Side-chain swaps in a nanobody against glutaredoxin-3

The target was bacterial glutaredoxin-3: MARDVTVYTTSTCPHCSHVKEFLSQKGVRFKEFNVADDERARDEMVRKTGRMAVPTIIVDGHVVVGFNRSELEKLLMQ

The starting binder was a nanobody of 116 residues: QVQLVESGGGLVRTGGSLRLSCAASGSSVRIVMAKWYRQAPGLQREWIATIIDEEFQLYASSVEGRFTGSRENEETVYLYLNNLEPEDTAVYYCEVIILFEEPDYWGQGTQVTVSS

Backbone model:
């Protein structure tokens, strides 16, 4: 089953490049939205998390706020 | 079941200030974003501000530097209107996003009138 992975970022986000690099190294395809520039993506992220926190990663509906490597590895190995 | 009420409008002289409030009531209400709009007579509704938290606020150029948004708590948000001019006369509306809820909610509007 294909993974549904979304990453919310901004251009000033210190950990966002780390998350994207980690996912790429795992061969995981993902959608990226810059929440500073994309109002709909921003609204969606804030509705689901209650805050402007980047990076935010959604893996098959499961929300990870911040670059939590071990949590992401668990979700991706399912 | 969420009800949203704007208040705080009124008549003020040029250069004056007002504080608008946008209050939600209902079960399990947590406002996570507020957007402010205004509509002057004969014109289309205009976006003027988006308030998420202390670090993320956006303003239209027409109000930037004069209007400031804030959140009082999970159910109430404010918009401070400073250095008001007659051109700011309009009905002001808020639209809020509630945590985990669709659709978004709108209030009935509050009238702001700025006299010379």
């Amino acid at each position: 089953m294909a993974r549904d992975v979304t990453v919310y970022t901004t251009s000033t986000c210190p950990h966002c490049s780390h998350v994207k690099e980690f996912l790429s190294q795992k061969g995981v395809r993902f959608k990226e939205f810059n929440v500073a520039d994309d109002e709909r993506a921003r609204d969606e992220m804030v509705r689901k998390t209650g805050r402007m926190a980047v990076p935010t990663i959604i893996v098959d509906g499961h929300v990870v706020v911040g670059f939590n490597r071990s949590e992401l590895e668990k979700l991706l190995m399912q | 079941q969420v009800q949203l009420v704007e208040s705080g409008g009124g008549l003020v002289r040029t250069g004056g200030s007002l504080r608008l409030s946008c209050a939600a009531s209902g079960s399990s209400v947590r406002i996570v974003m507020a957007k402010w709009y205004r509509q002057a007579p004969g014109l289309q509704r205009e976006w003027i501000a988006t308030i998420i938290d202390e670090e993320f606020q956006l303003y239209a150029s027409s109000v930037e530097g004069r209007f400031t948004g804030s959140r009082e708590n999970e159910e109430t948000v404010y918009l401070y209107l400073n250095n008001l001019e007659p051109e700011d006369t309009a009905v002001y509306y808020c639209e809020v996003i509630i945590l985990f809820e669709e659709p978004d909610y709108w209030g009935q509007g509050t009238q702001v009138t700025v006299s010379s």

The site comprised a helical stretch of the target, from Glu39 to Thr49, and the adjoining loop residues Gly50 and Met52. Numbering is sequential along each chain and follows no antibody convention. All structures and binding outcomes here were computed, and none was measured in an experiment.

In the binder's first recognition loop, CDR1, Val32 and Met33 lay against target Val46, while Lys35 formed salt bridges with target Glu39 and Asp43. In CDR2, Ile52 and Phe56 covered target Arg42 and Met52. CDR3 gathered around target Arg47, with packing from Ile97, backbone hydrogen bonds from Phe100 and Glu101, and salt bridges from Glu102 and Asp104. Each round made swaps in the incumbent, the best binder so far, and was judged against it.

Round 1. Val32 to Ile was paired with Lys35 to Asp. The valine had rested on target Val46 and Gly50, and the lysine had bridged to target Glu39 and Asp43. Were these swaps adopted, the prediction ran, the target would be held far more weakly. No reliable bound arrangement emerged, and the starting design stayed. An aspartate facing acidic residues probably caused repulsion, although the larger isoleucine may have contributed.

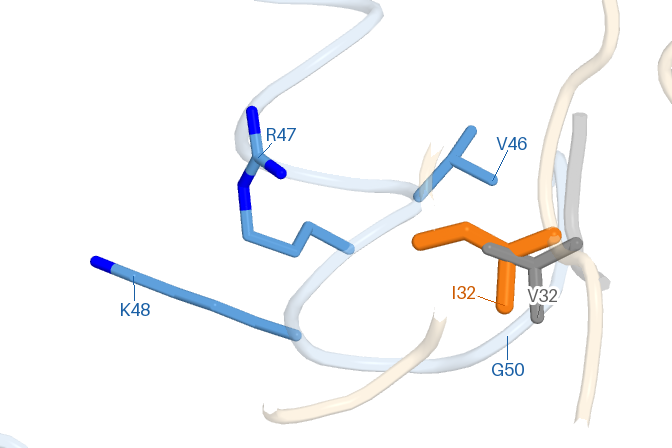
Val32 to Ile, overlaid on the earlier pose, with the old side chain gray, the new one orange, and target Val46, Arg47, Lys48 and Gly50 blue. These views use one predicted model apiece and draw its polar contacts as dashes; some don't hold up in repeat predictions, and the text doesn't count them.

Round 2. Phe56 to His and Phe100 to Leu replaced one ring lying on target Arg42 and Met52 and another on target Lys48. The swaps yielded a binder predicted to grip the target far less firmly than the incumbent. Its contacts could not be assigned with confidence. The smaller, more polar histidine may have covered the methionine poorly, but neither swap was tested alone.

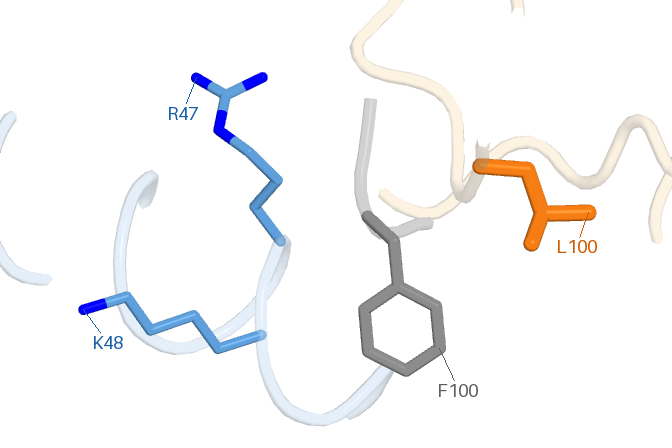
Phe100 to Leu, overlaid on the earlier pose, beside target Arg47 and Lys48.

Round 3. Phe56 to Leu came with Glu101 to Tyr and Glu102 to Gln. The ring had covered target Arg42 and Met52, and the glutamates had held target Arg47 by a backbone hydrogen bond and a salt bridge, respectively. In this mutant, predicted binding was greatly diminished, and the placement was uncertain. Losing both an aromatic surface and a favorable charge could have loosened separate parts of the interface.

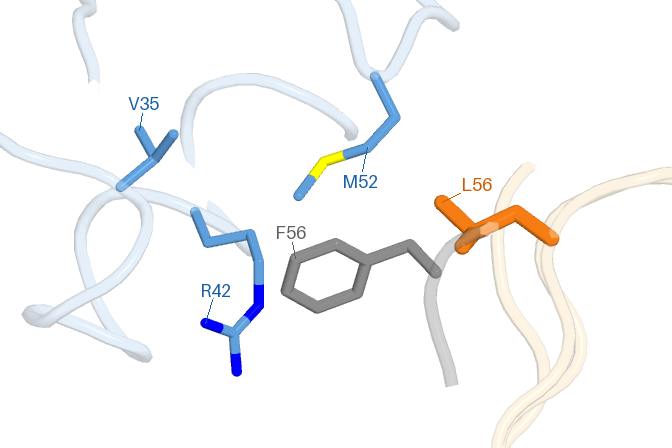
Phe56 to Leu, with target Val35, Arg42 and Met52.

Round 4. Val32 to Phe accompanied Leu99 to Asp. The valine had sat against target Val46 and Gly50, while the leucine had only brushed the target from Val46 to Gly50. The computed result was a large regression from the incumbent, with no trustworthy pose. A phenyl ring may have been too bulky for the valine's place, and aspartate may have been costly to shield from water.

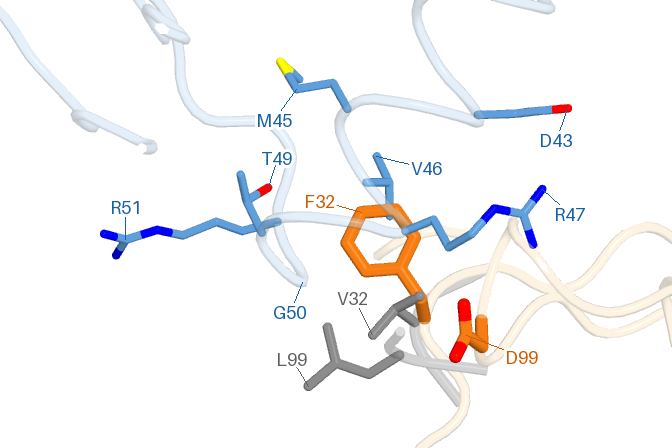
Val32 to Phe and Leu99 to Asp, overlaid on the earlier pose, near target Val46, Arg47, Thr49 and Gly50.

Round 5. The swaps were Lys35 to Leu, Asp53 to Ile and Leu99 to Trp. The lysine had paired with target Glu39 and Asp43, whereas the aspartate had merely grazed target Met52 and the leucine the end of the helix. With these adopted, the target was expected to be held far more weakly. No dependable complex was found. Leucine cannot form salt bridges, a plausible cause, though the other swaps could have shared the blame.

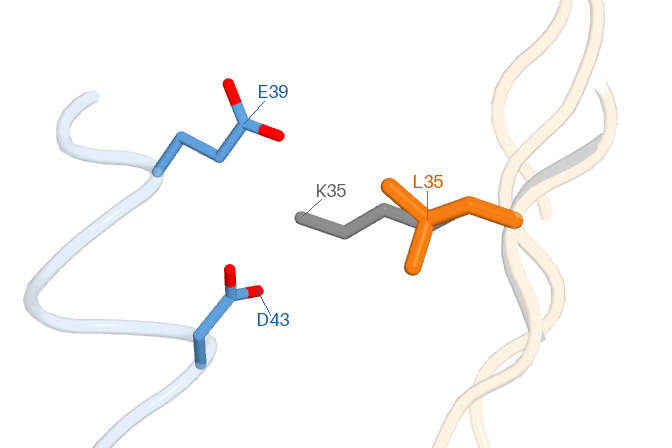
Lys35 to Leu, overlaid on the earlier pose, facing target Glu39 and Asp43.

Round 6. Ile97 to Pro and Leu99 to Phe both altered CDR3. The isoleucine had pressed against target Asp43 and Arg47, and the leucine had skimmed the end of the helix. The resulting binder had a much looser modelled grip than the incumbent and no settled position. Proline restricts the backbone and lacks an amide hydrogen, so it may have distorted the loop that held the target's arginine.

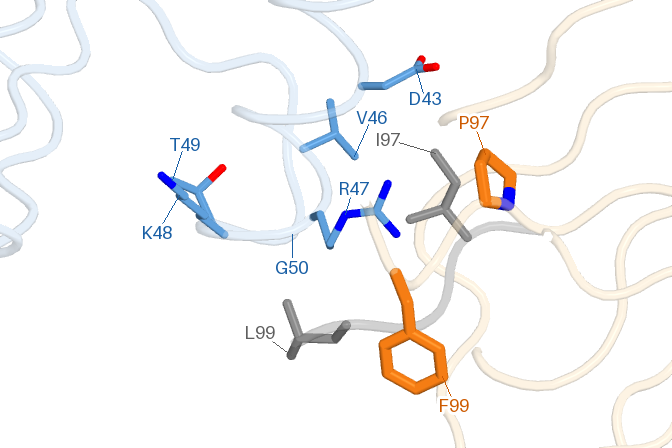
Ile97 to Pro and Leu99 to Phe, overlaid on the earlier pose, with target Asp43 and Val46 through Gly50.

Round 7. Phe56 to Leu was combined with Phe100 to Leu. The first ring had touched target Arg42 and Met52, and the second target Lys48. The mutant's computed binding was sharply diminished, leaving its contacts unresolved. Since leucine is also hydrophobic, size or shape apparently mattered at one or both positions in this design.

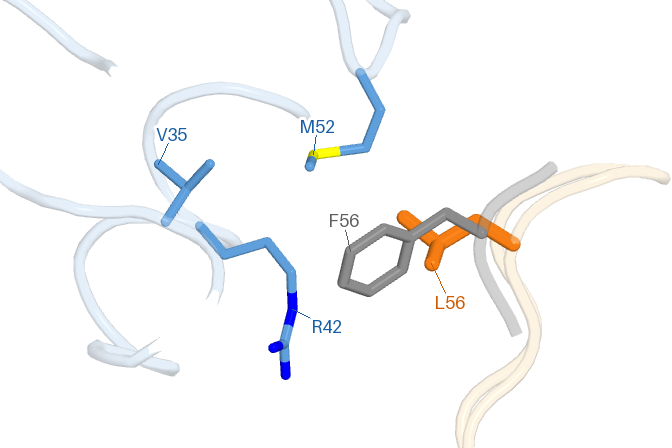
Phe56 to Leu, beside target Val35, Arg42 and Met52.

Round 8. Lys35 to His came with Phe100 to Tyr. The lysine had reached target Glu39 and Asp43, and the phenylalanine had leaned on target Lys48 while bonding through its backbone to target Arg47. The prediction was a steep regression from the incumbent, without a credible bound structure. Histidine is shorter than lysine and mostly uncharged at neutral pH, so it probably served the acidic patch poorly.

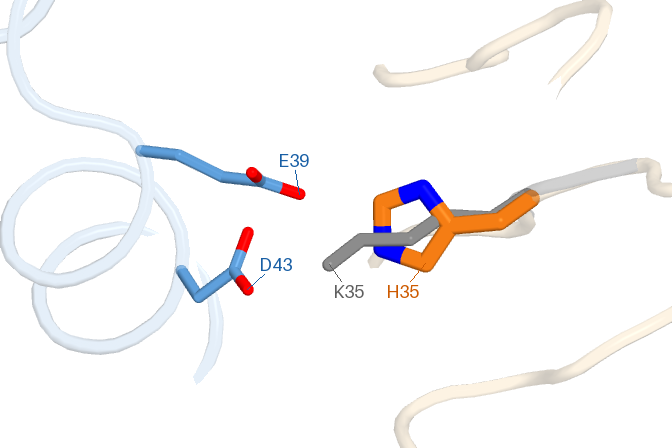
Lys35 to His, overlaid on the earlier pose, with target Glu39 and Asp43.

Round 9. Phe100 to Trp and Glu101 to Ser changed residues whose backbones had bonded to target Arg47, the ring also touching target Lys48. Were both adopted, the target would be held about equally tightly, according to the prediction, so the incumbent stayed. The new residues kept those contacts, and binder Lys35 now lay near the like charge of target Arg42. Backbone bonds require no particular side chain, which likely explained the tolerance.

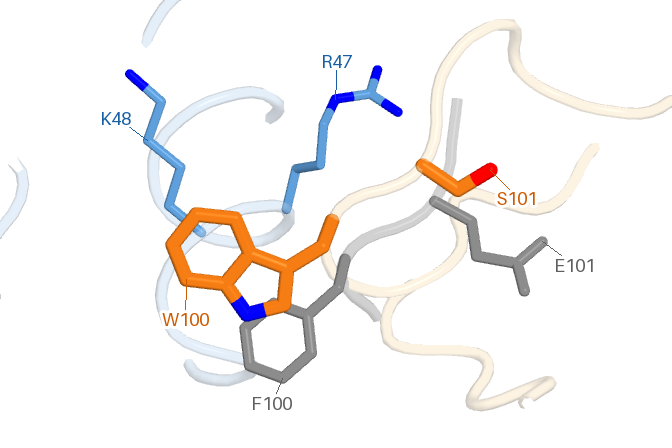
Phe100 to Trp and Glu101 to Ser, with target Arg47 and Lys48.

Round 10. Val32 to Asp, Phe56 to Lys and Asp104 to Arg were made together. The valine had met target Val46 and Gly50, the ring target Arg42 and Met52, and the aspartate target Arg47. These swaps gave a binder expected to grip far less firmly, and it could not be placed reliably. Each was suspect, since the old pose would have set an acid against a nonpolar patch and positive charges beside the target's arginines.

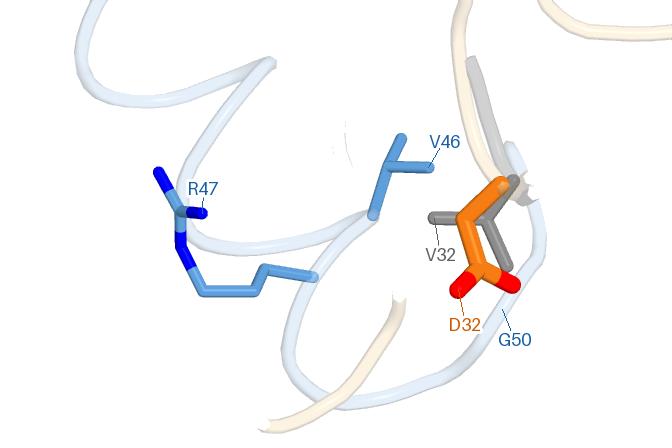
Val32 to Asp, overlaid on the earlier pose, near target Val46, Arg47 and Gly50.

Round 11. Lys35 to Ile joined Ile52 to Thr. The lysine had bridged to target Glu39 and Asp43, and binder Ile52 had nestled among target Arg42, Val46 and Met52. Modelled binding in the mutant was severely diminished, and no convincing pose remained. Lost charge pairing and reduced hydrophobic packing were both reasonable explanations.

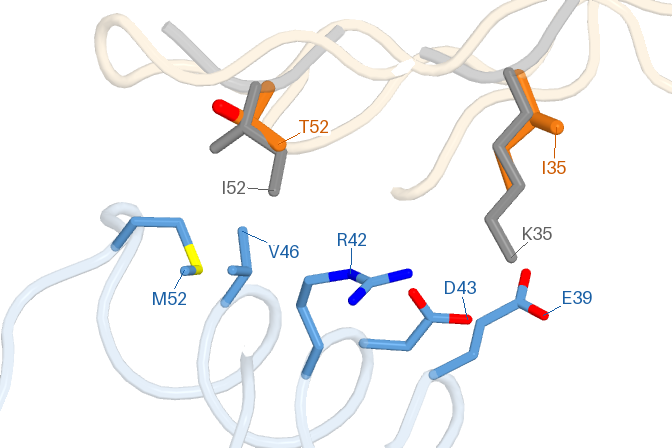
Lys35 to Ile and Ile52 to Thr, overlaid on the earlier pose, with target Glu39, Arg42, Asp43, Val46 and Met52.

Round 12. Val32 to Leu and Leu99 to Trp enlarged a residue seated on target Val46 and Gly50 and another lightly touching the same stretch. Against the incumbent, this was a large predicted step backward, with the geometry left in doubt. As in rounds 1 and 4, extra bulk at binder position 32 may have crowded the target, but it was never the only change.

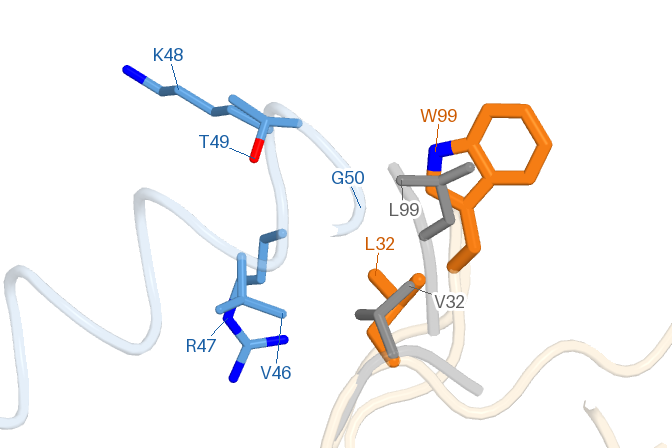
Val32 to Leu and Leu99 to Trp, with target Val46 through Gly50.

Round 13. Ser28 to Gly accompanied Phe56 to Tyr. The serine had made no lasting contact, while the ring had lain on target Arg42 and Met52. With these swaps in place, the target was predicted to be held about as tightly, and the incumbent was retained. Gly28 also stayed clear of the target, and Tyr56 kept the packing on the methionine but not on the arginine. A similar ring apparently sufficed in this setting.

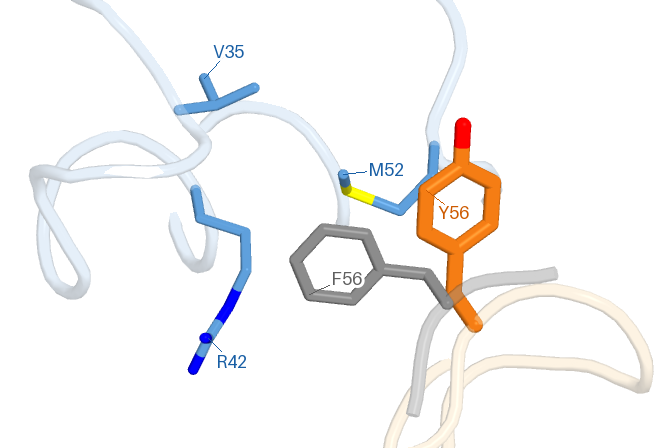
Phe56 to Tyr, with target Val35, Arg42 and Met52.

Round 14. Phe56 to Trp was paired with Asp104 to Asn. The phenylalanine had covered target Arg42 and Met52, and the aspartate had formed a salt bridge with target Arg47. The pair yielded a binder predicted to grip more firmly, and it became the incumbent. Trp56 kept the old contacts and also reached target Ala36, while Asn104 held the target's Arg47 by a hydrogen bond. The broader ring may have improved the packing, but the gain belonged to the pair.

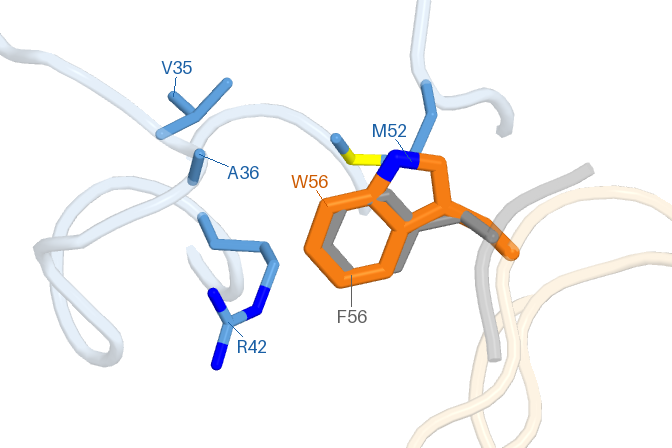
Phe56 to Trp, with target Val35, Ala36, Arg42 and Met52.

Round 15. The swaps were Lys35 to Arg, Leu58 to Ile and Leu99 to Ile. The lysine had paired with target Glu39 and Asp43, while the leucines had grazed target Arg42 and the end of the helix, respectively. The mutant's predicted binding was roughly preserved, and the swaps were not kept. Arg35 retained the salt bridges and packed against target Glu39, Ile58 made no steady contact, and Ile99 remained marginal. Binder Glu102 gained packing on target Arg47, but binder Met33 lost its hold on target Asp43 and Val46, so gains and losses may have cancelled.

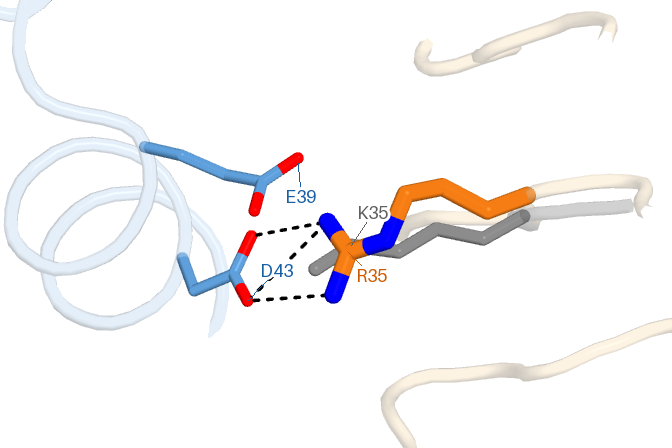
Lys35 to Arg, facing target Glu39 and Asp43.

Round 16. Met33 to Ile came with Asp53 to Asn. In the incumbent, the methionine had touched target Arg42, Asp43 and Val46, and the aspartate had had no steady partner. The computed result was an improvement on the incumbent, and both swaps were carried forward. Ile33 packed against target Asp43 and Val46, while Asn53 just reached target Met52. The contacts alone did not explain the gain, although a less flexible isoleucine may have cost less to fix in place.

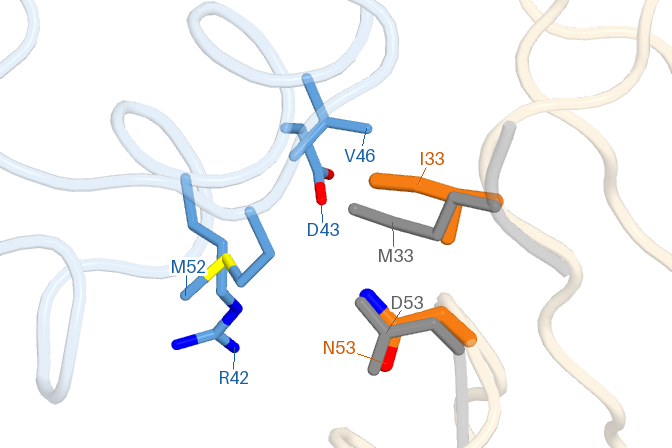
Met33 to Ile and Asp53 to Asn, with target Arg42, Asp43, Val46 and Met52.

Round 17. Lys35 to Arg, Leu58 to Arg and Phe100 to Leu were combined. The lysine had bridged to target Glu39 and Asp43, the leucine had brushed target Arg42, and the phenylalanine had engaged target Arg47 and Lys48. With all three adopted, the target was expected to be held more tightly, and this design became the incumbent. Arg35 bridged only to target Asp43, Arg58 had no steady contact, and binder Ile52 lost its packing on target Val46, so the contacts offered no clear reason for the gain. Leu100 kept both the backbone bond and the packing, suggesting that position 56 had been the larger problem in rounds 2 and 7, though the surrounding sequence had since changed.

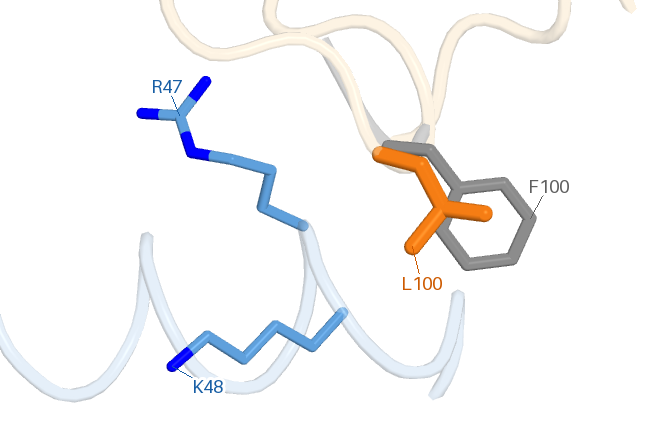
Phe100 to Leu, with target Arg47 and Lys48.

Round 18. Arg30 to Thr accompanied Trp56 to Tyr. The arginine had lightly touched target Gly50, and the tryptophan had rested on target Arg42 and Met52. The swaps produced a binder modelled to grip far less firmly, with no reliable pose, and the incumbent stayed. Tyrosine had been tolerated in round 13, so perhaps this design depended more on the larger ring, or binder Arg30 mattered more than its slight contact implied.

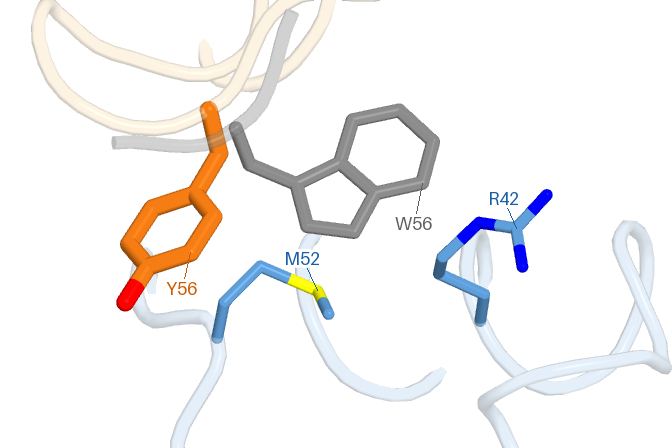
Trp56 to Tyr, overlaid on the earlier pose, with target Arg42 and Met52.

The best design overall was the one from round 17: QVQLVESGGGLVRTGGSLRLSCAASGSSVRIVIARWYRQAPGLQREWIATIINEEWQRYASSVEGRFTGSRENEETVYLYLNNLEPEDTAVYYCEVIILLEEPNYWGQGTQVTVSS

It differed from the start by Met33 to Ile, Lys35 to Arg, Asp53 to Asn, Phe56 to Trp, Leu58 to Arg, Phe100 to Leu and Asp104 to Asn. Its predicted binding was far better than that of the starting design, although confidence in the modelled interface was only moderate.

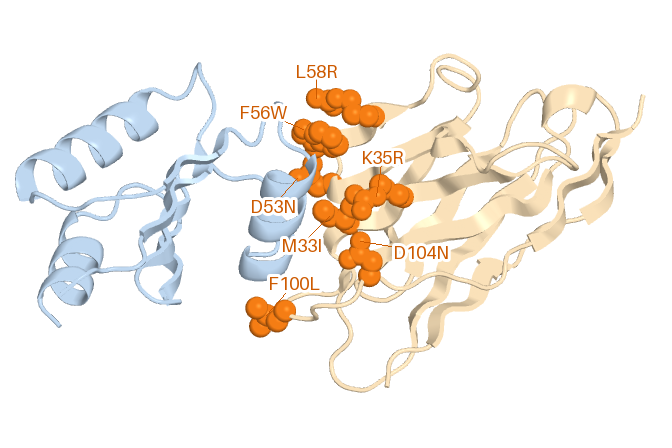
The whole final complex, with the target pale blue, the binder pale orange, and side chains that differ from the start as orange spheres.

For this target, the predictions favored a long, positively charged side chain, lysine or arginine, at binder position 35, opposite target Asp43. They favored compact hydrophobic residues, Val32 and Ile33, against target Val46, and Ile52 with a large aromatic ring at position 56, tryptophan in the best designs, over target Arg42 and Met52. Around target Arg47 they favored packing from Ile97, backbone hydrogen bonds from binder positions 100 to 102, and a hydrogen-bond acceptor at 104 that did not need a charge. The side chains at 100 and 101 had some freedom to vary.

The predictions disfavored designs with a larger or charged residue at binder position 32, no positive charge at 35, histidine, leucine or lysine at 56, threonine at 52, proline at 97, or arginine at 104. Because every swap was made alongside others, each of these preferences remained an inference from combinations.